Designing a minibinder against ribonuclease VapC

The target is ribonuclease VapC from Methanoregulaceae, possibly a single domain of the full protein. The site of interest combines a positively charged loop near the N-terminus, a strand bearing a tyrosine, an acidic helix with the loop that follows it, and a stretch near the C-terminus.

Target sequence: MMDRSSGKRRKIPIAYLLDTWVWIEYFEGRSQEARQYIEGCEDLCISAITLAEVSQKYASYGVGKVENRIADMLRRSPLIPVDRRIATLAGMLRHREIPGGMADAIILATARLGHHVIVTGDQHFQDIPDVVFIRHT

Starting binder, 64 residues: DDDDYFTDAERAAFKEVVAEANRAGRRVRPRRFGRALLKGVRASGGPLSPEELRRLARRELRRL

A model of the two together, with the target as the first chain:
């Protein structure tokens, strides 16, 4: 019998880290599950890399649209910067574990260091522990 | 603290039940739910199957 004080144990999740996919699907009205997390759950957090990606996604609509999207996100969720520990771990994770780009690796590093559960529809996370997958609805 | 850690099986049940609850429109607070689940596991006294863990997790979530 495995002792609960030993073996493969990880800290329970503290917050939902909503990735860029979730925010874009929410803004576009394409996912009821994204809406439920963003409007219905507490204990959310956002990586600074997600602000960059949302800004990029809406840049062609003008600075006013970008600012409105960012303000909405920050009203709902505290921001986690990409500090030295997150950046370093992200590079190592991209090398070893995650097939996505650097942004996905930064999300994963942020979640691991802060003990958050990632919420995403991005298939790059399908084999990663501590991820909640959601889909279009 | 020691009460804040999952085994792999407990984490799987947590993840599945959180997703299930959110699809049903339930609010879930990850830390509070995780602590409730661990408390229930300790009260059970022995190893739980994946199905038993999911049932326990659903019960604990309903109490919150």
């Amino acid at each position: 019998m495995m002792d609960r004080s030993s073996g493969k144990r990880r800290k329970i999740p503290i917050a939902y880290l909503l990735d860029t996919w979730v925010w874009i699907e929410y803004f576009e009205g394409r996912s009821q599950e994204a809406r439920q997390y963003i409007e219905g759950c507490e204990d959310l957090c956002i990586s600074a890399i997600t602000l960059a990606e949302v800004s990029q996604k809406y840049a062609s609509y003008g600075v006013g649209k970008v600012e409105n999207r960012i303000a909405d996100m920050l009203r709902r969720s505290p921001l986690i910067p990409v500090d030295r520990r997150i950046a370093t771990l992200a590079g190592m994770l991209r090398h070893r574990e995650i097939p996505g780009g650097m942004a996905d690796a930064i999300i994963l590093a942020t979640a691991r260091l802060g003990h958050h559960v990632i919420v995403t529809g991005d298939q790059h996370f399908q084999d990663i522990p501590d991820v909640v997958f959601i889909r279009h609805t | 603290d020691d009460d804040d850690y999952f085994t792999d099986a407990e984490r799987a049940a947590f993840k599945e039940v959180v997703a299930e609850a959110n699809r049903a429109g339930r609010r879930v607070r990850p830390r509070r739910f995780g602590r409730a689940l661990l408390k229930g596991v300790r009260a059970s006294g022995g190893p739980l199957s994946p199905e038993e863990l999911r049932r326990l997790a659903r019960r604990e979530l309903r109490r919150l």

All structures and binding outcomes here are computed, and none has been measured. Each variant is built on the current lead, meaning the best design so far, and compared with it. Edits always refer to the binder, and target residues are marked as such. The first lead is the starting design, which cannot be placed reliably on the target.

1. Problem: A19Y enlarges a side chain in the binder's first helix, and R35N removes a charge from its second. Neither original residue has known contacts. What happens?

Solution: The prediction is essentially unchanged, and the starting design stays. The binding position remains uncertain, so contacts offer no explanation.

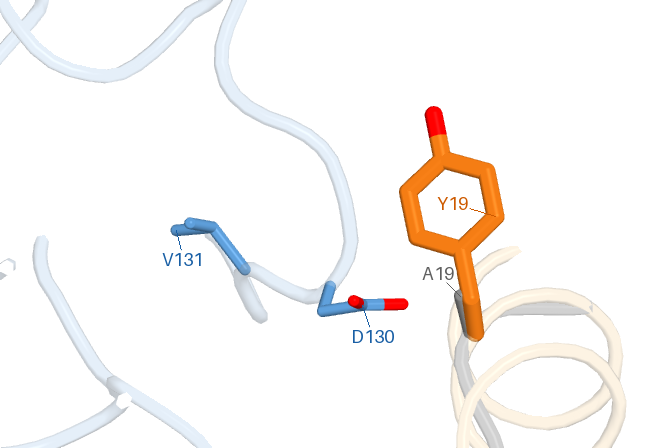
A19Y near target D130 and V131, with the old side chain gray, the new one orange and target residues blue. The close-ups each come from a single predicted structure, whose polar contacts are dashed; only those that persist from model to model count as bonds in the text.

2. Problem: F6L replaces an aromatic loop residue, while E10R and R27D reverse charges in the first helix and a loop. None has an established partner. How does this variant fare?

Solution: It comes out behind in the prediction, with no dependable pose to show why.

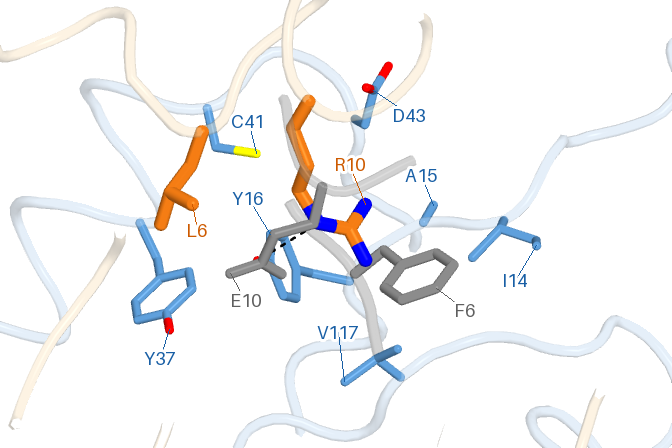
F6L and E10R, with target residues including I14, Y16 and D43.

3. Problem: V18T adds a hydroxyl to the first helix, and V41I adds bulk to the second. Neither valine has assignable contacts. What is the effect?

Solution: The edits are predicted to destabilize the complex. The binder's placement is still unresolved, as is the cause.

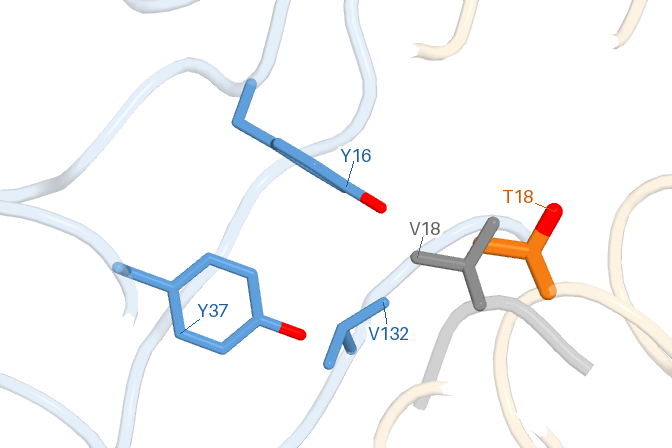
V18T beside target Y16, Y37 and V132.

4. Problem: N22Y and R23D put a ring and an acid in the first helix, and P47F replaces a loop proline. Their earlier contacts are unknown. Where does this variant land?

Solution: It falls behind the current lead in the prediction, again without a trustworthy interface to interpret.

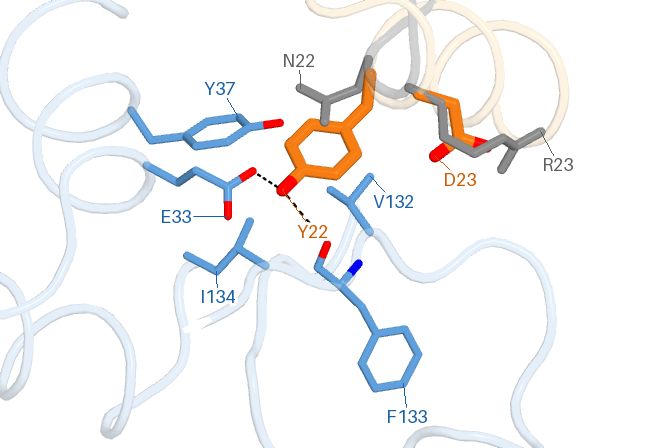
N22Y and R23D, with target residues including E33, Y37 and F133.

5. Problem: P30G swaps a rigid proline for glycine in the second helix, and R31F makes its neighbor aromatic. Neither has a defined partner. What follows?

Solution: A less stable complex is predicted. Without a credible pose, the loss cannot be traced to either edit.

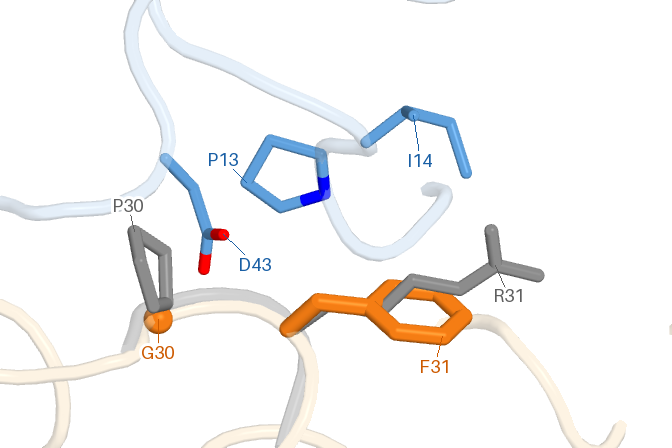
P30G and R31F near target P13, I14 and D43.

6. Problem: F6I alters the N-terminal loop, N22L makes a first-helix position hydrophobic, and R31G removes a second-helix side chain. None of the old residues has reliable contacts. What is the result?

Solution: This variant comes out far ahead in the prediction and becomes the current lead, now with a defined pose. Binder I6 forms a backbone hydrogen bond with target R10, binder L22 rests against target Q36, Y37 and G40, and the backbone of binder G31 bonds to target D43. Leucine probably suits that helix surface, and glycine may allow a close approach, but their contributions cannot be separated.

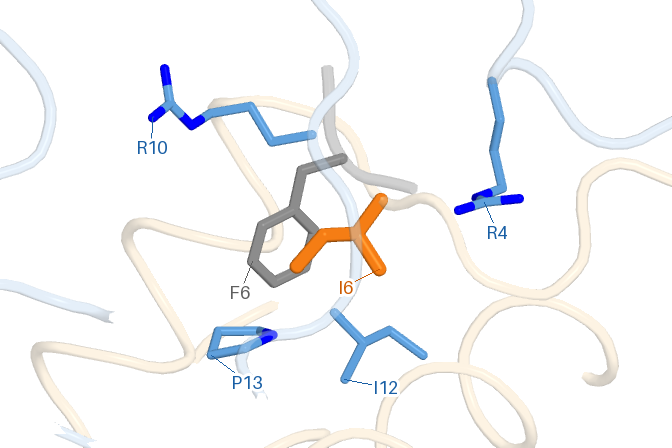
F6I among target R4, R10, I12 and P13.

7. Problem: R26L changes a loop residue that grazes target G40. P30R replaces a proline nestled against target Y16, C41 and D43. How does the complex respond?

Solution: It is predicted to be strongly destabilized, and the pose becomes uncertain. A long, charged arginine may not fit where the compact proline sits, although R26L could also contribute.

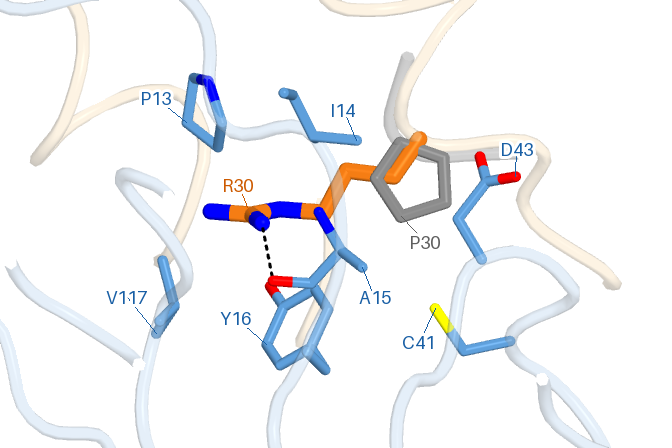
P30R, with target residues including Y16, C41 and D43.

8. Problem: D2A removes a loop acid paired with target R9. In the first helix, F14D replaces a ring touching target P13 and Y16, and L22I reshapes the side chain on target Q36, Y37 and G40. What is expected?

Solution: The variant comes out far behind in the prediction and has no reliable placement. Putting a charge on a nonpolar patch, losing a salt bridge and altering side-chain branching are all plausible causes.

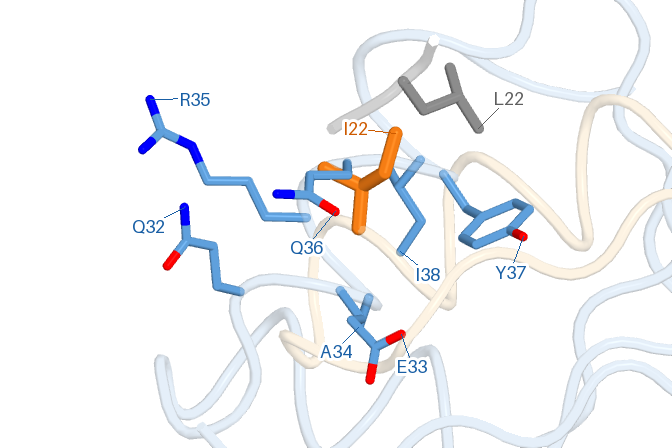
L22I alongside target residues Q32 through I38.

9. Problem: R27L and V28F alter the loop after the first helix. Binder R27 pairs with target E42 and bonds to the backbone of target E39, while binder V28 makes backbone hydrogen bonds with target G40 and E42. What happens?

Solution: Severe destabilization is predicted, and the defined pose disappears. Leucine cannot reproduce arginine's polar contacts, and phenylalanine may crowd the backbone pairing.

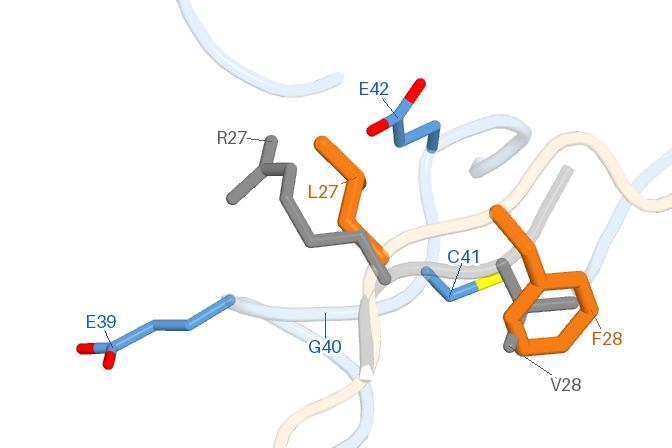
R27L and V28F beside target E39, G40, C41 and E42.

10. Problem: D8G, F14M and R23N all lie in the first helix. The aspartate contacts target K8, the phenylalanine target P13 and Y16, and the arginine target Q36. How does the variant compare?

Solution: It comes out behind in the prediction. Binder N23 gains a hydrogen bond to target Q36, but binder G8 loses the backbone bond to target K8, and binder M14 misses target Y16. The thinner interface probably outweighs the gain.

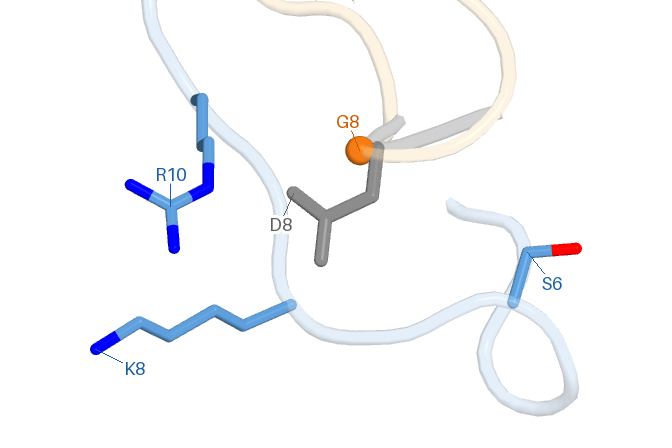
D8G near target S6, K8 and R10.

11. Problem: A19R replaces a first-helix alanine that only brushes target Y37. V41I changes a second-helix residue with no persistent target contact. What is the effect?

Solution: The pair is predicted to stabilize the complex and is carried forward. Binder R19 forms a salt bridge with target E33 and a hydrogen bond to the backbone of target F133. Binder R23 also pairs with target E33, while binder I41 still lacks a steady partner. Arginine's reach and charge are the likelier explanation, though A19R is not tested alone.

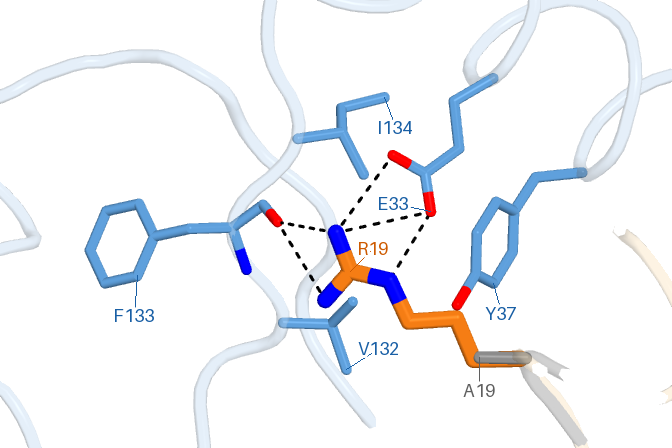
A19R, with target residues including E33, Y37 and F133.

12. Problem: A9E and R32E put acids at helical positions lacking steady target contacts. G34A adds a methyl group where the second helix skims target I12. Where does this variant land?

Solution: The prediction puts it far behind. Binder A34 now lies against target I12, and neither glutamate engages the target steadily. These contacts do not explain such a large loss.

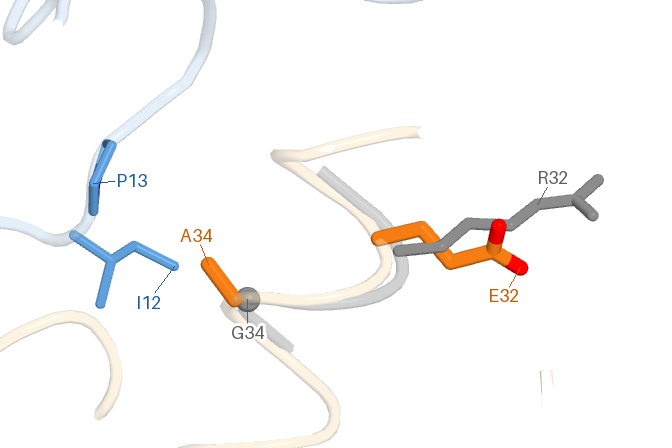
G34A and R32E, shown with target I12 and P13.

13. Problem: I6F changes a loop residue bonded to the backbone of target R10 and touching target I12. R11Y replaces a first-helix arginine that pairs with target D130 and bonds to the backbones of target K11 and H116, but sits near the like charge of target R10. What follows?

Solution: The variant comes out about level in the prediction, so the current lead stays. Binder F6 keeps the backbone bond, and binder Y11 lies against target R10, P13, V117 and D130. Added packing and reduced repulsion may offset the lost polar bonds.

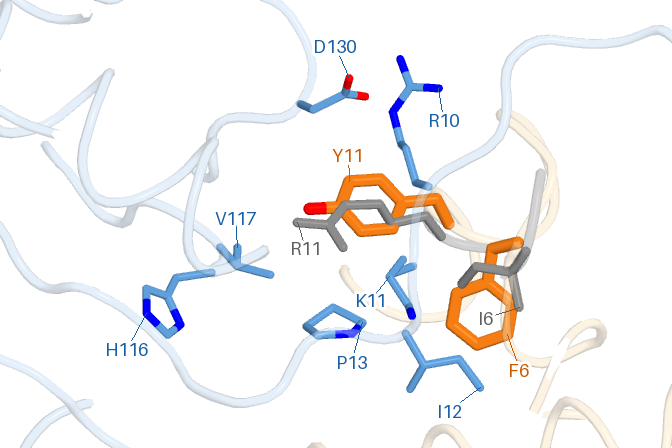
R11Y and I6F, with target residues including R10, P13 and D130.

14. Problem: R11Y replaces that same arginine, now with F14M, at the contact with target P13 and Y16, and L22V, at the contact with target Q36, Y37, G40 and C41. How does this combination fare?

Solution: It is predicted to destabilize the complex greatly, leaving no dependable pose. Since R11Y is tolerated in variant 13, the smaller side chains at binder positions 14 and 22 are the likelier causes.

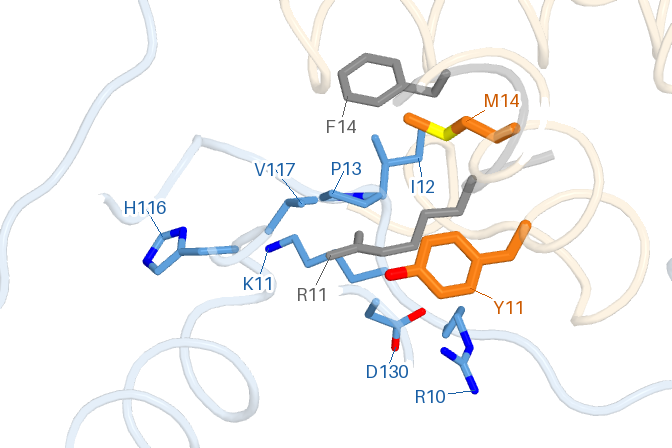
R11Y and F14M, with target residues including R10, P13 and V117.

15. Problem: R11A trims the arginine lying near target R10 and paired with target D130. K15D reverses the charge of a first-helix lysine that also pairs with target D130 and touches target V117 and V132. What is the result?

Solution: The variant comes out ahead in the prediction and becomes the current lead. Binder A11 touches target R10, while binder D15 forms a salt bridge with that arginine, hydrogen bonds to target Y16 and contacts target V132. Binder F14 and P30 both gain contact with target I14. Together, the edits appear to turn repulsion near target R10 into attraction.

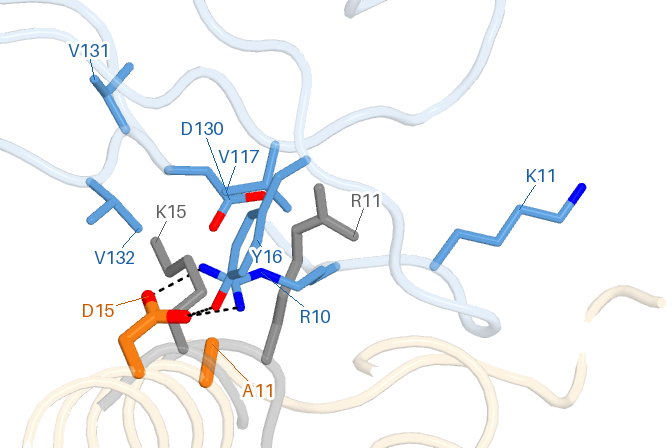
R11A and K15D, with target residues including R10, Y16 and D130.

16. Problem: D15E lengthens the acid contacting target R10, Y16 and V132. R19F puts a ring in place of the arginine bonded to target E33 and F133. How does the complex respond?

Solution: A large loss of stability is predicted. Binder E15 keeps its partners, whereas binder F19 leans on target E33 and Y37 without arginine's salt bridge or hydrogen bond. Losing these probably matters, though the longer acid may also shift the helix.

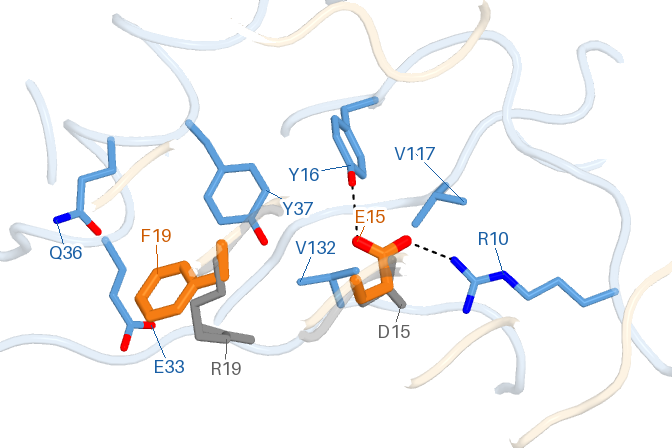
D15E and R19F, with target residues including R10, Y16, E33 and Y37.

17. Problem: R19M gives a neutral, flexible side chain to the position bonded to target E33 and F133. L22F enlarges the residue on target Q36, Y37, G40 and C41. What is expected?

Solution: This variant ends up far behind in the prediction. Binder F22 retains the same neighbors, but binder M19 merely rests against target E33, Q36 and Y37, and binder D15 loses its hydrogen bond to target Y16. As in variant 16, packing seems a poor substitute for arginine's polar bonds, although the added ring may share the blame.

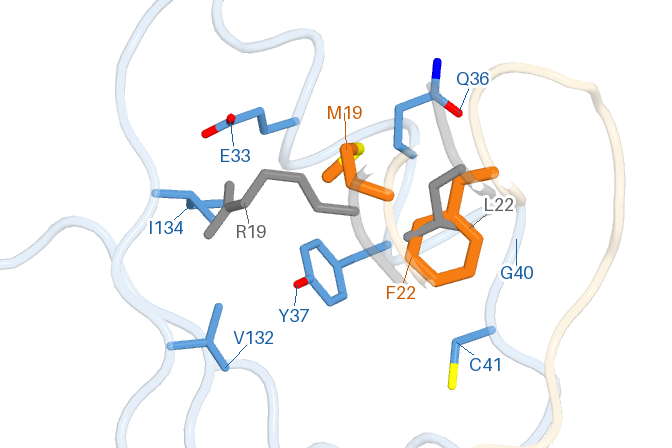
L22F and R19M, with target residues including E33, Q36, Y37 and C41.

18. Problem: T7D changes a loop residue with no steady contact, D15K reverses the charge facing target R10 and Y16, and R26K alters the loop residue grazing target G40. What happens?

Solution: The edits are predicted to destabilize the complex. Binder D7 and K26 make only glancing contacts. Binder K15 touches target V117, D130 and V132 but lacks aspartate's polar bonds, and binder F14, P30 and G31 lose their contacts with target I14. The charge reversal is a likely but unproven cause.

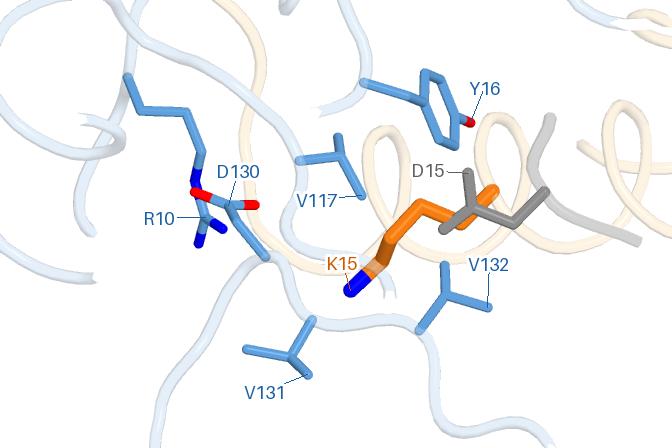
D15K, with target residues including R10, Y16, D130 and V132.

The best design overall is variant 15, which comes out far ahead of the start in the prediction and has a confidently modelled interface. It carries F6I, R11A, K15D, A19R, N22L, R31G and V41I.

Final sequence: DDDDYITDAEAAAFDEVVREALRAGRRVRPGRFGRALLKGIRASGGPLSPEELRRLARRELRRL

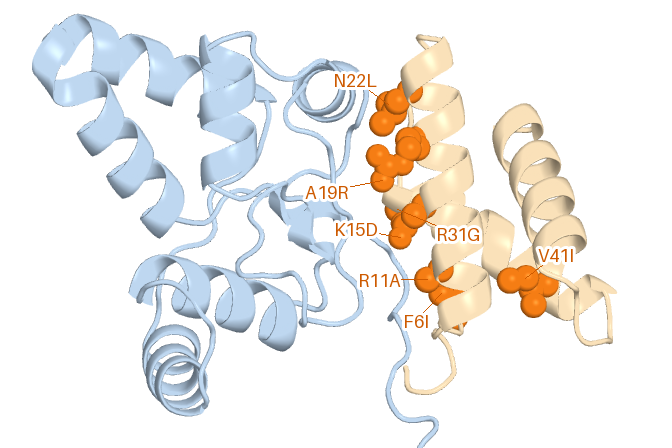
The final complex, with the target pale blue, the binder pale orange and side chains that differ from the start as orange spheres.

Against this target, the predictions favor a first helix that matches each local charge. Binder position 15 suits a short acid facing target R10 and Y16, accompanied by a small, neutral residue at binder position 11. Binder position 19 suits an arginine reaching target E33 and the backbone of target F133. Nonpolar packing comes from binder F14 on target I14, binder V18 on target Y16, and binder L22 around target Y37.

The predictions also favor backbone hydrogen bonds on either side of that helix: binder D4 and I6 with target I12 and R10, binder V28 with target G40 and E42, and binder G31 with target I14 and D43. Binder R27 and R29 supply positive charge for target E42, and the compact binder P30 fits beside target Y16.

Changes to avoid, according to the predictions, include hydrophobic replacements for binder R19 or R27, lysine at binder position 15, loss of the ring at 14, reshaping the leucine at 22, and bulky residues at 28 or 30. Each appears only alongside other edits, so these warnings are inferences from combinations.